The target was phosphoheptose isomerase from a Flavobacteriaceae bacterium.

Target sequence: MGKNFLSIRNEIESFGYQIISEDFNRPWGGFLVIDENQSRKFSNQFFDGLKIESLQITERLSPKVLIINPNSKLSWQYHLRRAEIWSIYKGPVGIIRSKNDSQNNMEIIDSGNQIKIKQGERHRIIGLKTPAIIAEIWQHTDSKNPSDENDIIRLEDDFGR

Starting binder sequence: MYEQSKRQLATIKRKYEKGELEEGYFEAMSDALYKNLVNEIKKLSKEAKKGDKEAKKLLKKLLPLFKEFMKFVKKMIKYFANQ

Structure prediction before any mutation:
Amino acid sequence: MGKNFLSIRNEIESFGYQIISEDFNRPWGGFLVIDENQSRKFSNQFFDGLKIESLQITERLSPKVLIINPNSKLSWQYHLRRAEIWSIYKGPVGIIRSKNDSQNNMEIIDSGNQIKIKQGERHRIIGLKTPAIIAEIWQHTDSKNPSDENDIIRLEDDFGR
Amino acid sequence: MYEQSKRQLATIKRKYEKGELEEGYFEAMSDALYKNLVNEIKKLSKEAKKGDKEAKKLLKKLLPLFKEFMKFVKKMIKYFANQ
């Protein structure tokens, strides 16, 4: 699957997005960061036209594309300075969510479906036997200290992080 | 768990009936569904052995669904082997 990151990047660019950064070296897969100025276009395409004003908890949104390797397991985690919404662009994918530290049963979510993750909600993405692609929007909750890649508390991590 | 698993099996069956079921998709969905059903059945079986009446009730629904699911998986393994 790692060989397909460039193919997926090219596909996302063909939709007219500016990819401002990327990381293809995560043990579970990788991600593309989309220009925040294109959040309206991103929501129109992946979130059924939800108005970005209704998505903004503060003024800032961070659209991203997650690329999930088959059979991978992201950490059981939560975030203190953001909420998230996900649209499954290419599924199926496994997702575990809980309001507490205990993992619930895995939900199997197919292409075209959306998931909302509240600030502090524990969650984990599980790559099934085929690759998956998730459109994600970070909904920043602290205007003075916006969320970033270090805003993560990992409760369980197959990769020792 | 029961209602989600029932809908997921129906989705796979419908894709097969429409001639739209791809082997990779079937493998991903059926493996995930199998793991979910087996884990839930194991959990409920332990609770039912301890006398939990709700667990016994849920098992009566879940075991027939699991049997139906496995029958369909068997059919699909043959189907894809003959492609």

All structures and binding effects described here were computed, and only experiments could confirm them.

The first round changed the binder's aspartate 31, on helix 2, to phenylalanine. The aspartate had rested against the target's Lys129 and formed a salt bridge with it. The variant was predicted to bind far worse than the starting design, which remained the template. No reliable binding arrangement emerged, perhaps because a bulky, uncharged ring suited the lysine poorly.

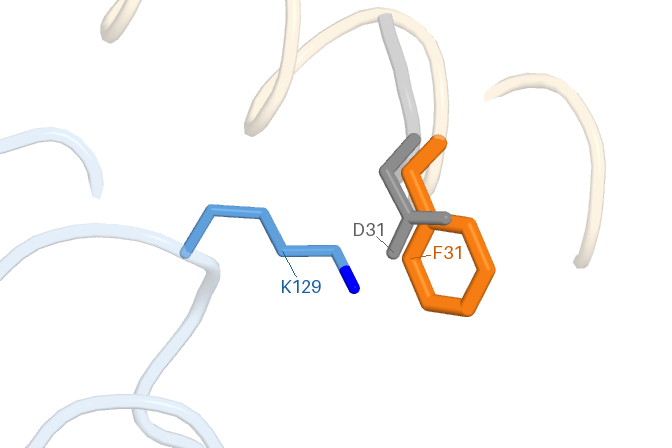
Aspartate 31 to phenylalanine near Lys129, with the old side chain gray, the new one orange and the target blue. Only one of the repeated predictions is pictured each time, with dashes for its possible hydrogen bonds; some don't hold up in repeat predictions, and the text doesn't count them.

The next swap turned the same lysine-paired aspartate 31 to tyrosine. In predicted binding, this made the binder far inferior to the template. Its placement was again uncertain, so adding a hydroxyl apparently did not make a ring acceptable here.

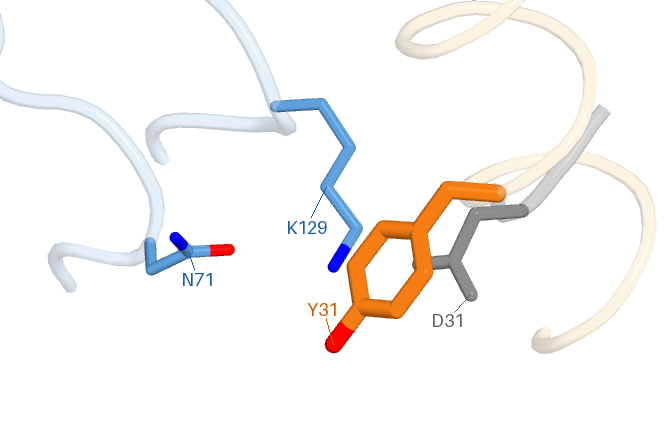
Aspartate 31 to tyrosine, with the target's Asn71 and Lys129.

On binder helix 1, glutamine 8 was changed to glutamate. The glutamine had lain against the target's strand residue Ile108 and hydrogen-bonded to its backbone. This binder was expected to bind far more weakly, and it could not be placed with confidence. Glutamate normally cannot donate a hydrogen bond, which may have been what that backbone required.

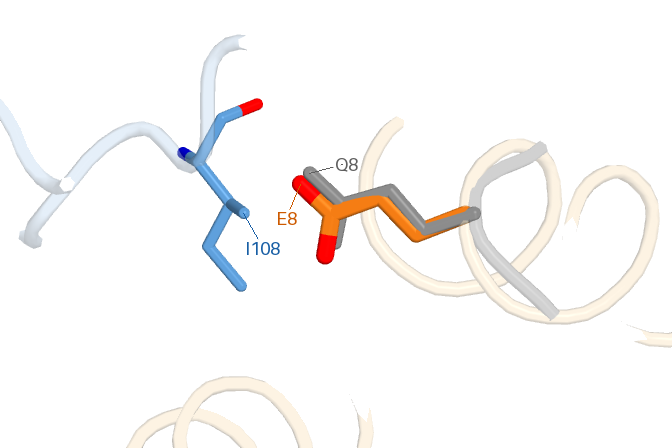
Glutamine 8 to glutamate near the target's Ile108, with the variant overlaid on the earlier pose.

Another round changed glutamine 8, the partner of Ile108, to histidine. The variant was predicted to bind better and became the template. His8 kept both the backbone hydrogen bond and the packing. The contacts alone did not explain the gain, although histidine can donate as glutamine does, and its rigid ring may have fitted more snugly.

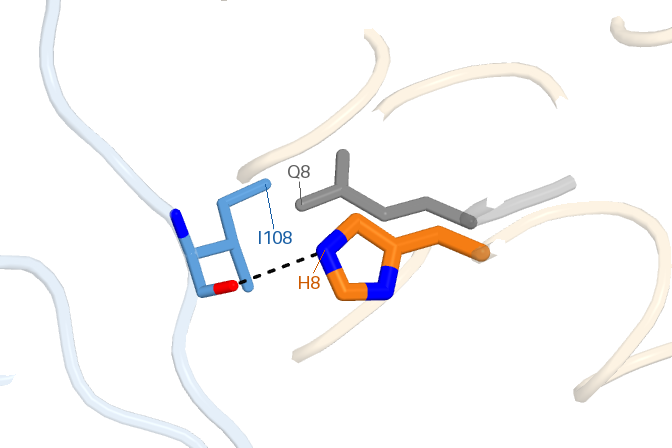
Glutamine 8 to histidine, beside the target's Ile108.

On binder helix 2, tyrosine 25 was swapped to methionine. The tyrosine had packed against the target's loop residues Pro92 and Asp110 and hydrogen-bonded to the latter. Modelled binding fell far below the template's, with no dependable docking. Methionine offered neither a ring nor a hydroxyl, and either loss could have mattered.

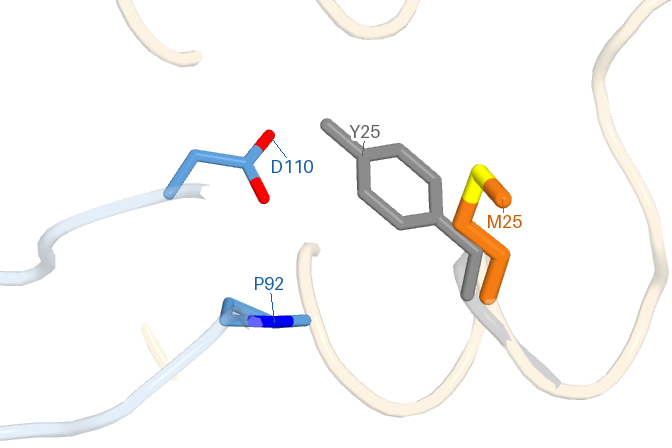
Tyrosine 25 to methionine near the target's Pro92 and Asp110, overlaid on the earlier pose.

The following round tested glutamine 4 to arginine, on helix 1, where the glutamine had only grazed the target's Met106, Glu107 and Ile108. This binder was computed to bind far more weakly, and its position was unresolved. Such light contacts did not account for so large a loss.

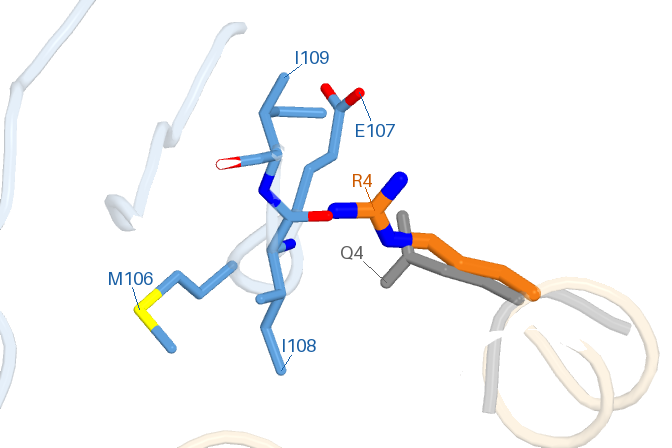
Glutamine 4 to arginine near the target's Met106, Glu107, Ile108 and Ile109, overlaid on the earlier pose.

Alanine 28, on helix 2, was then changed to glutamine. Its methyl group had nestled against the target's Pro92, Lys129 and Thr130. The variant was predicted to bind far worse and had no convincing fit. The helix probably lay too close to the target's loops to admit a longer side chain.

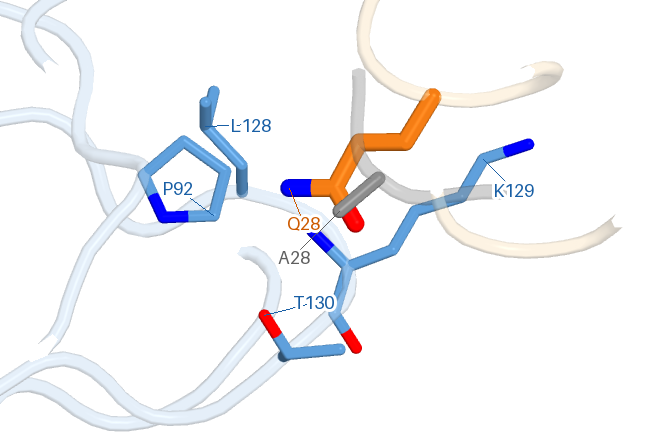
Alanine 28 to glutamine, with the target's Pro92, Leu128, Lys129 and Thr130.

At the same site among those loops, alanine 28 was changed to lysine. The swap left the binder far inferior to the template in predicted binding. The binder docked differently, and Lys28 made no lasting contact with the target, again suggesting a lack of room.

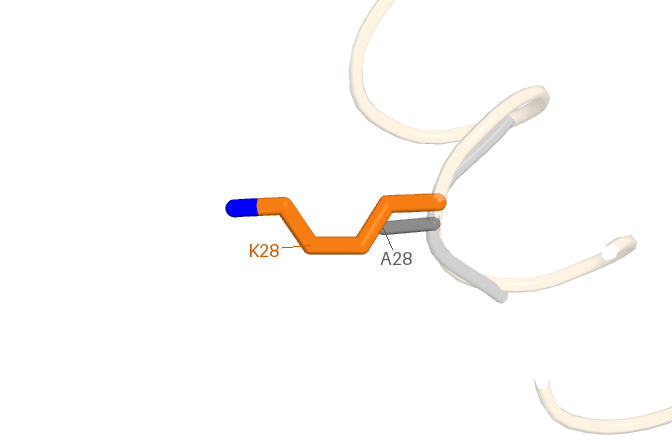
Alanine 28 to lysine, with the earlier binder overlaid on the variant's pose.

One position earlier, glutamate 27 was swapped to leucine. The glutamate had merely brushed the target's Lys129. This binder was expected to bind about as strongly as the template, which was retained. Leu27 also only brushed the lysine, while the binder's Asp31 lost its salt bridge. That bridge thus seemed dispensable, and the rings at position 31 may have done harm through their bulk as well as the missing charge.

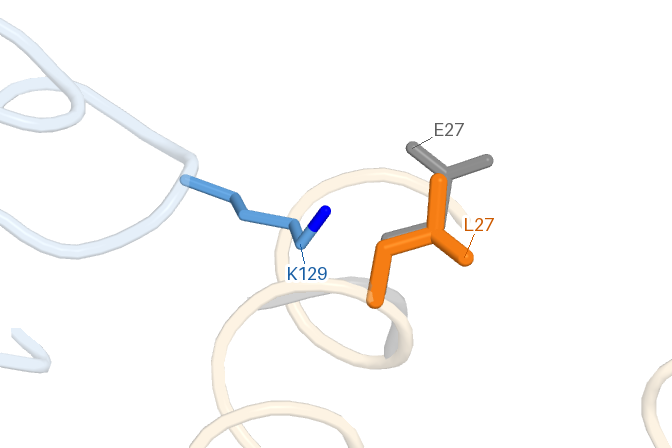
Glutamate 27 to leucine, near the target's Lys129.

Further along helix 2, alanine 32 was changed to tyrosine. The alanine had sat against the target's hydrophobic Ile108 and Leu128. The variant was predicted to bind far worse. No trustworthy complex was obtained, probably because the ring could not fit where a methyl group had been.

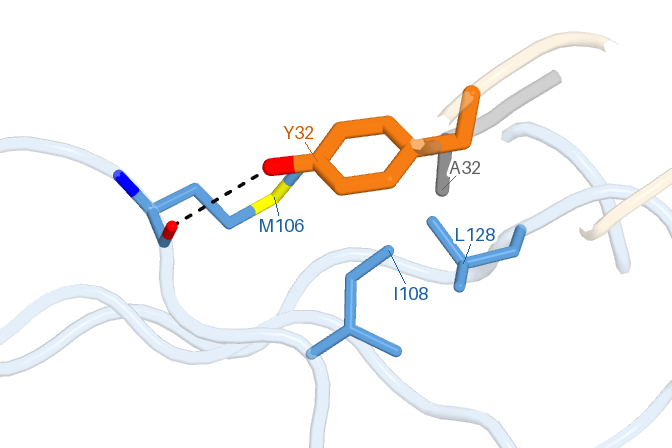
Alanine 32 to tyrosine, with the target's Met106, Ile108 and Leu128.

The next round changed tyrosine 25, which contacted Pro92 and Asp110, to arginine. Computed binding was far inferior to the template's, and the docking was uncertain. Arginine could in principle pair with the target's aspartate, but its flexible chain apparently could not reproduce the tyrosine's geometry.

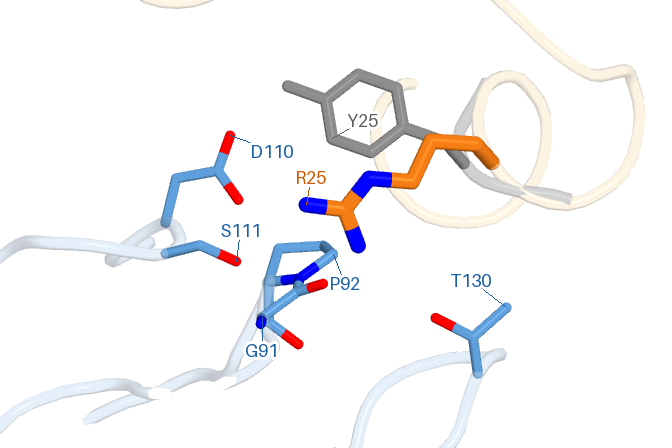
Tyrosine 25 to arginine near the target's Gly91, Pro92, Asp110, Ser111 and Thr130, overlaid on the earlier pose.

Changing tyrosine 25 to phenylalanine kept the ring that had met Pro92 and removed the hydroxyl directed at Asp110. This binder was predicted to bind far more weakly. It took up another pose, in which Phe25 had no stable target contact. Since only the hydroxyl differed, its hydrogen bond probably helped anchor the helix.

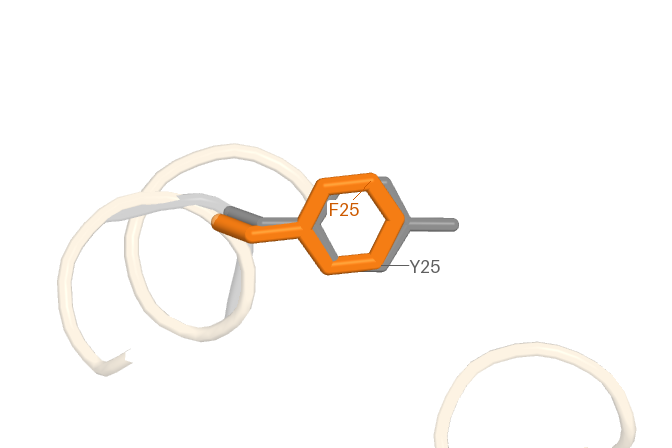
Tyrosine 25 to phenylalanine, with the earlier binder overlaid on the variant's pose.

Leucine 33, a helix 2 residue that had leaned on the target's Ile108, was next changed to phenylalanine. The variant was expected to bind far worse. Phe33 scarcely reached Ile108, suggesting that a flat ring followed this surface less well than a branched aliphatic chain.

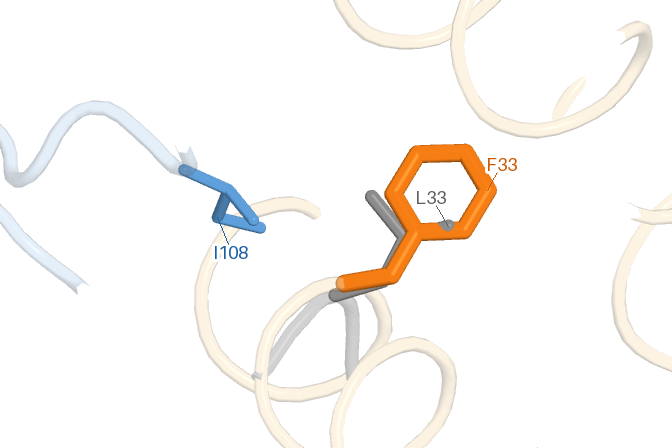
Leucine 33 to phenylalanine, beside the target's Ile108.

Another swap took alanine 32, which faced Ile108 and Leu128, to leucine. In modelled binding, this put the binder far behind the template, without a credible pose. Leucine matched the hydrophobic surroundings, so size was the likely obstacle, as with tyrosine.

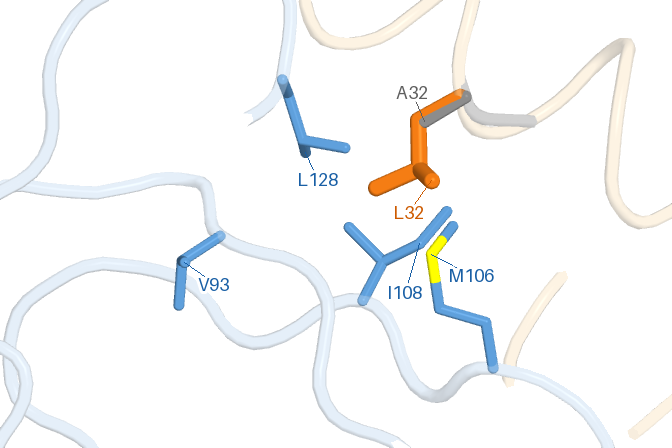
Alanine 32 to leucine near the target's Val93, Met106, Ile108 and Leu128, overlaid on the earlier pose.

Alanine 28 to valine added two methyl groups to the residue that had abutted Pro92, Lys129 and Thr130. This binder was predicted to bind far more weakly and could not be docked reliably. Even modest enlargement seemed excessive, and valine's weaker preference for helices may have contributed.

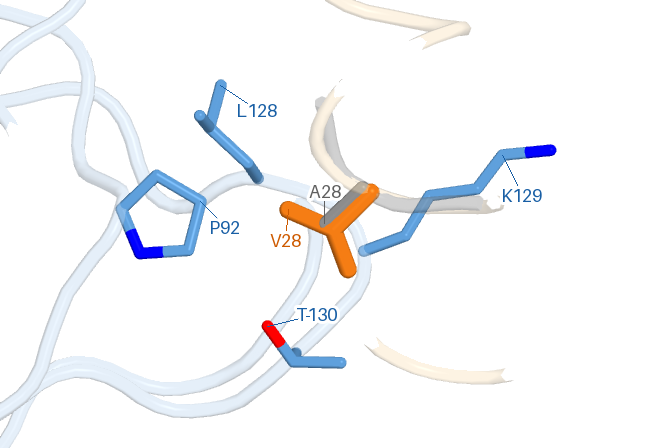
Alanine 28 to valine near the target's Pro92, Leu128, Lys129 and Thr130, overlaid on the earlier pose.

Asparagine 36, on helix 2, was then changed to valine. The asparagine had hydrogen-bonded to the backbone of the target's Met106. The variant was predicted to bind better and became the template, retaining His8. Val36 packed against Met106 and Ile108 and made a backbone hydrogen bond to Asn105, while the binder's Met1 lost contact with Asn105. The added hydrophobic packing presumably outweighed the lost interactions.

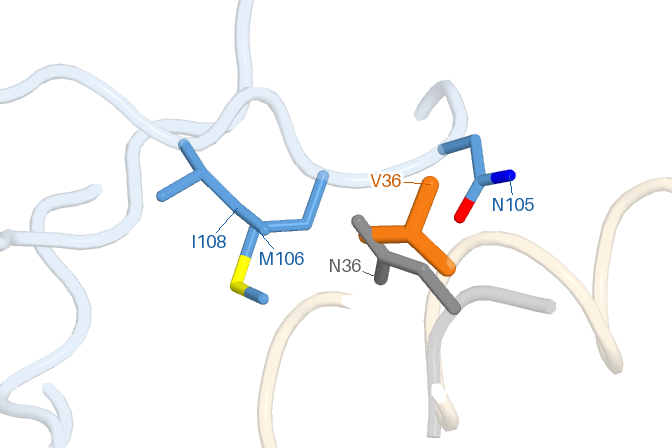
Asparagine 36 to valine, with the target's Asn105, Met106 and Ile108.

A further round changed tyrosine 34, a helix 2 residue with no persistent target contact, to glycine. Predicted binding was inferior to the template's, and the swap was dropped. Gly34 was likewise out of contact, so the cost was probably indirect, as glycine tends to destabilize helices.

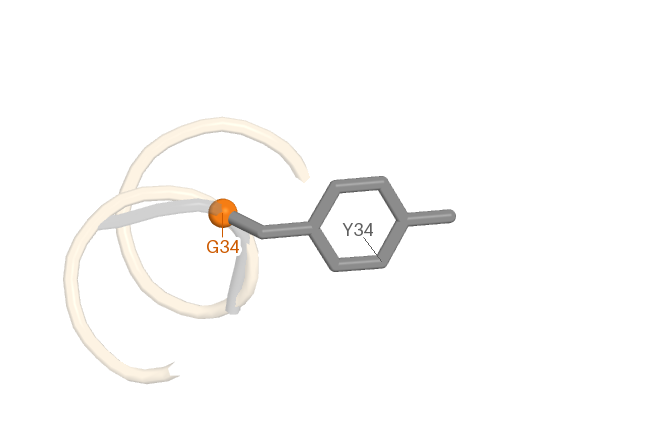
Tyrosine 34 to glycine in the binder.

The best design combined glutamine 8 to histidine with asparagine 36 to valine. It was predicted to bind far better than the starting design, with a confidently modelled interface.

Final binder sequence: MYEQSKRHLATIKRKYEKGELEEGYFEAMSDALYKVLVNEIKKLSKEAKKGDKEAKKLLKKLLPLFKEFMKFVKKMIKYFANQ

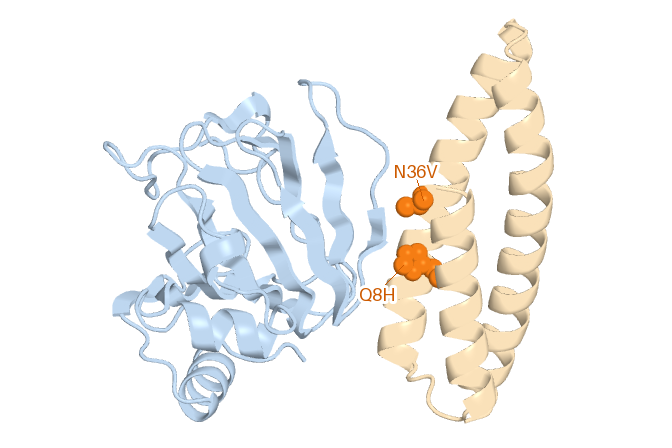
The final complex, with the target pale blue, the binder pale orange and the changed side chains as orange spheres.

The predictions favored a binder that covered the target's Ile108 with His8, Met29, Ala32, Leu33 and Val36. Position 8 did best with histidine, apparently as a hydrogen-bond donor to the target backbone, position 33 with leucine, and position 36 with a compact hydrophobic side chain. Position 25 called for tyrosine, with its ring on Pro92 and its hydroxyl at Asp110. Positions 28 and 32 favored alanine, probably to let helix 2 lie close. Asp31 paired with the target's Lys129 and Glu40 with its Asn105, although the former's salt bridge appeared optional and Glu40, like Met29, was never varied. The predictions argued against enlarging either alanine, replacing Tyr25, or placing aromatic rings at 31 or 33, glutamate at 8, arginine at 4 or glycine at 34.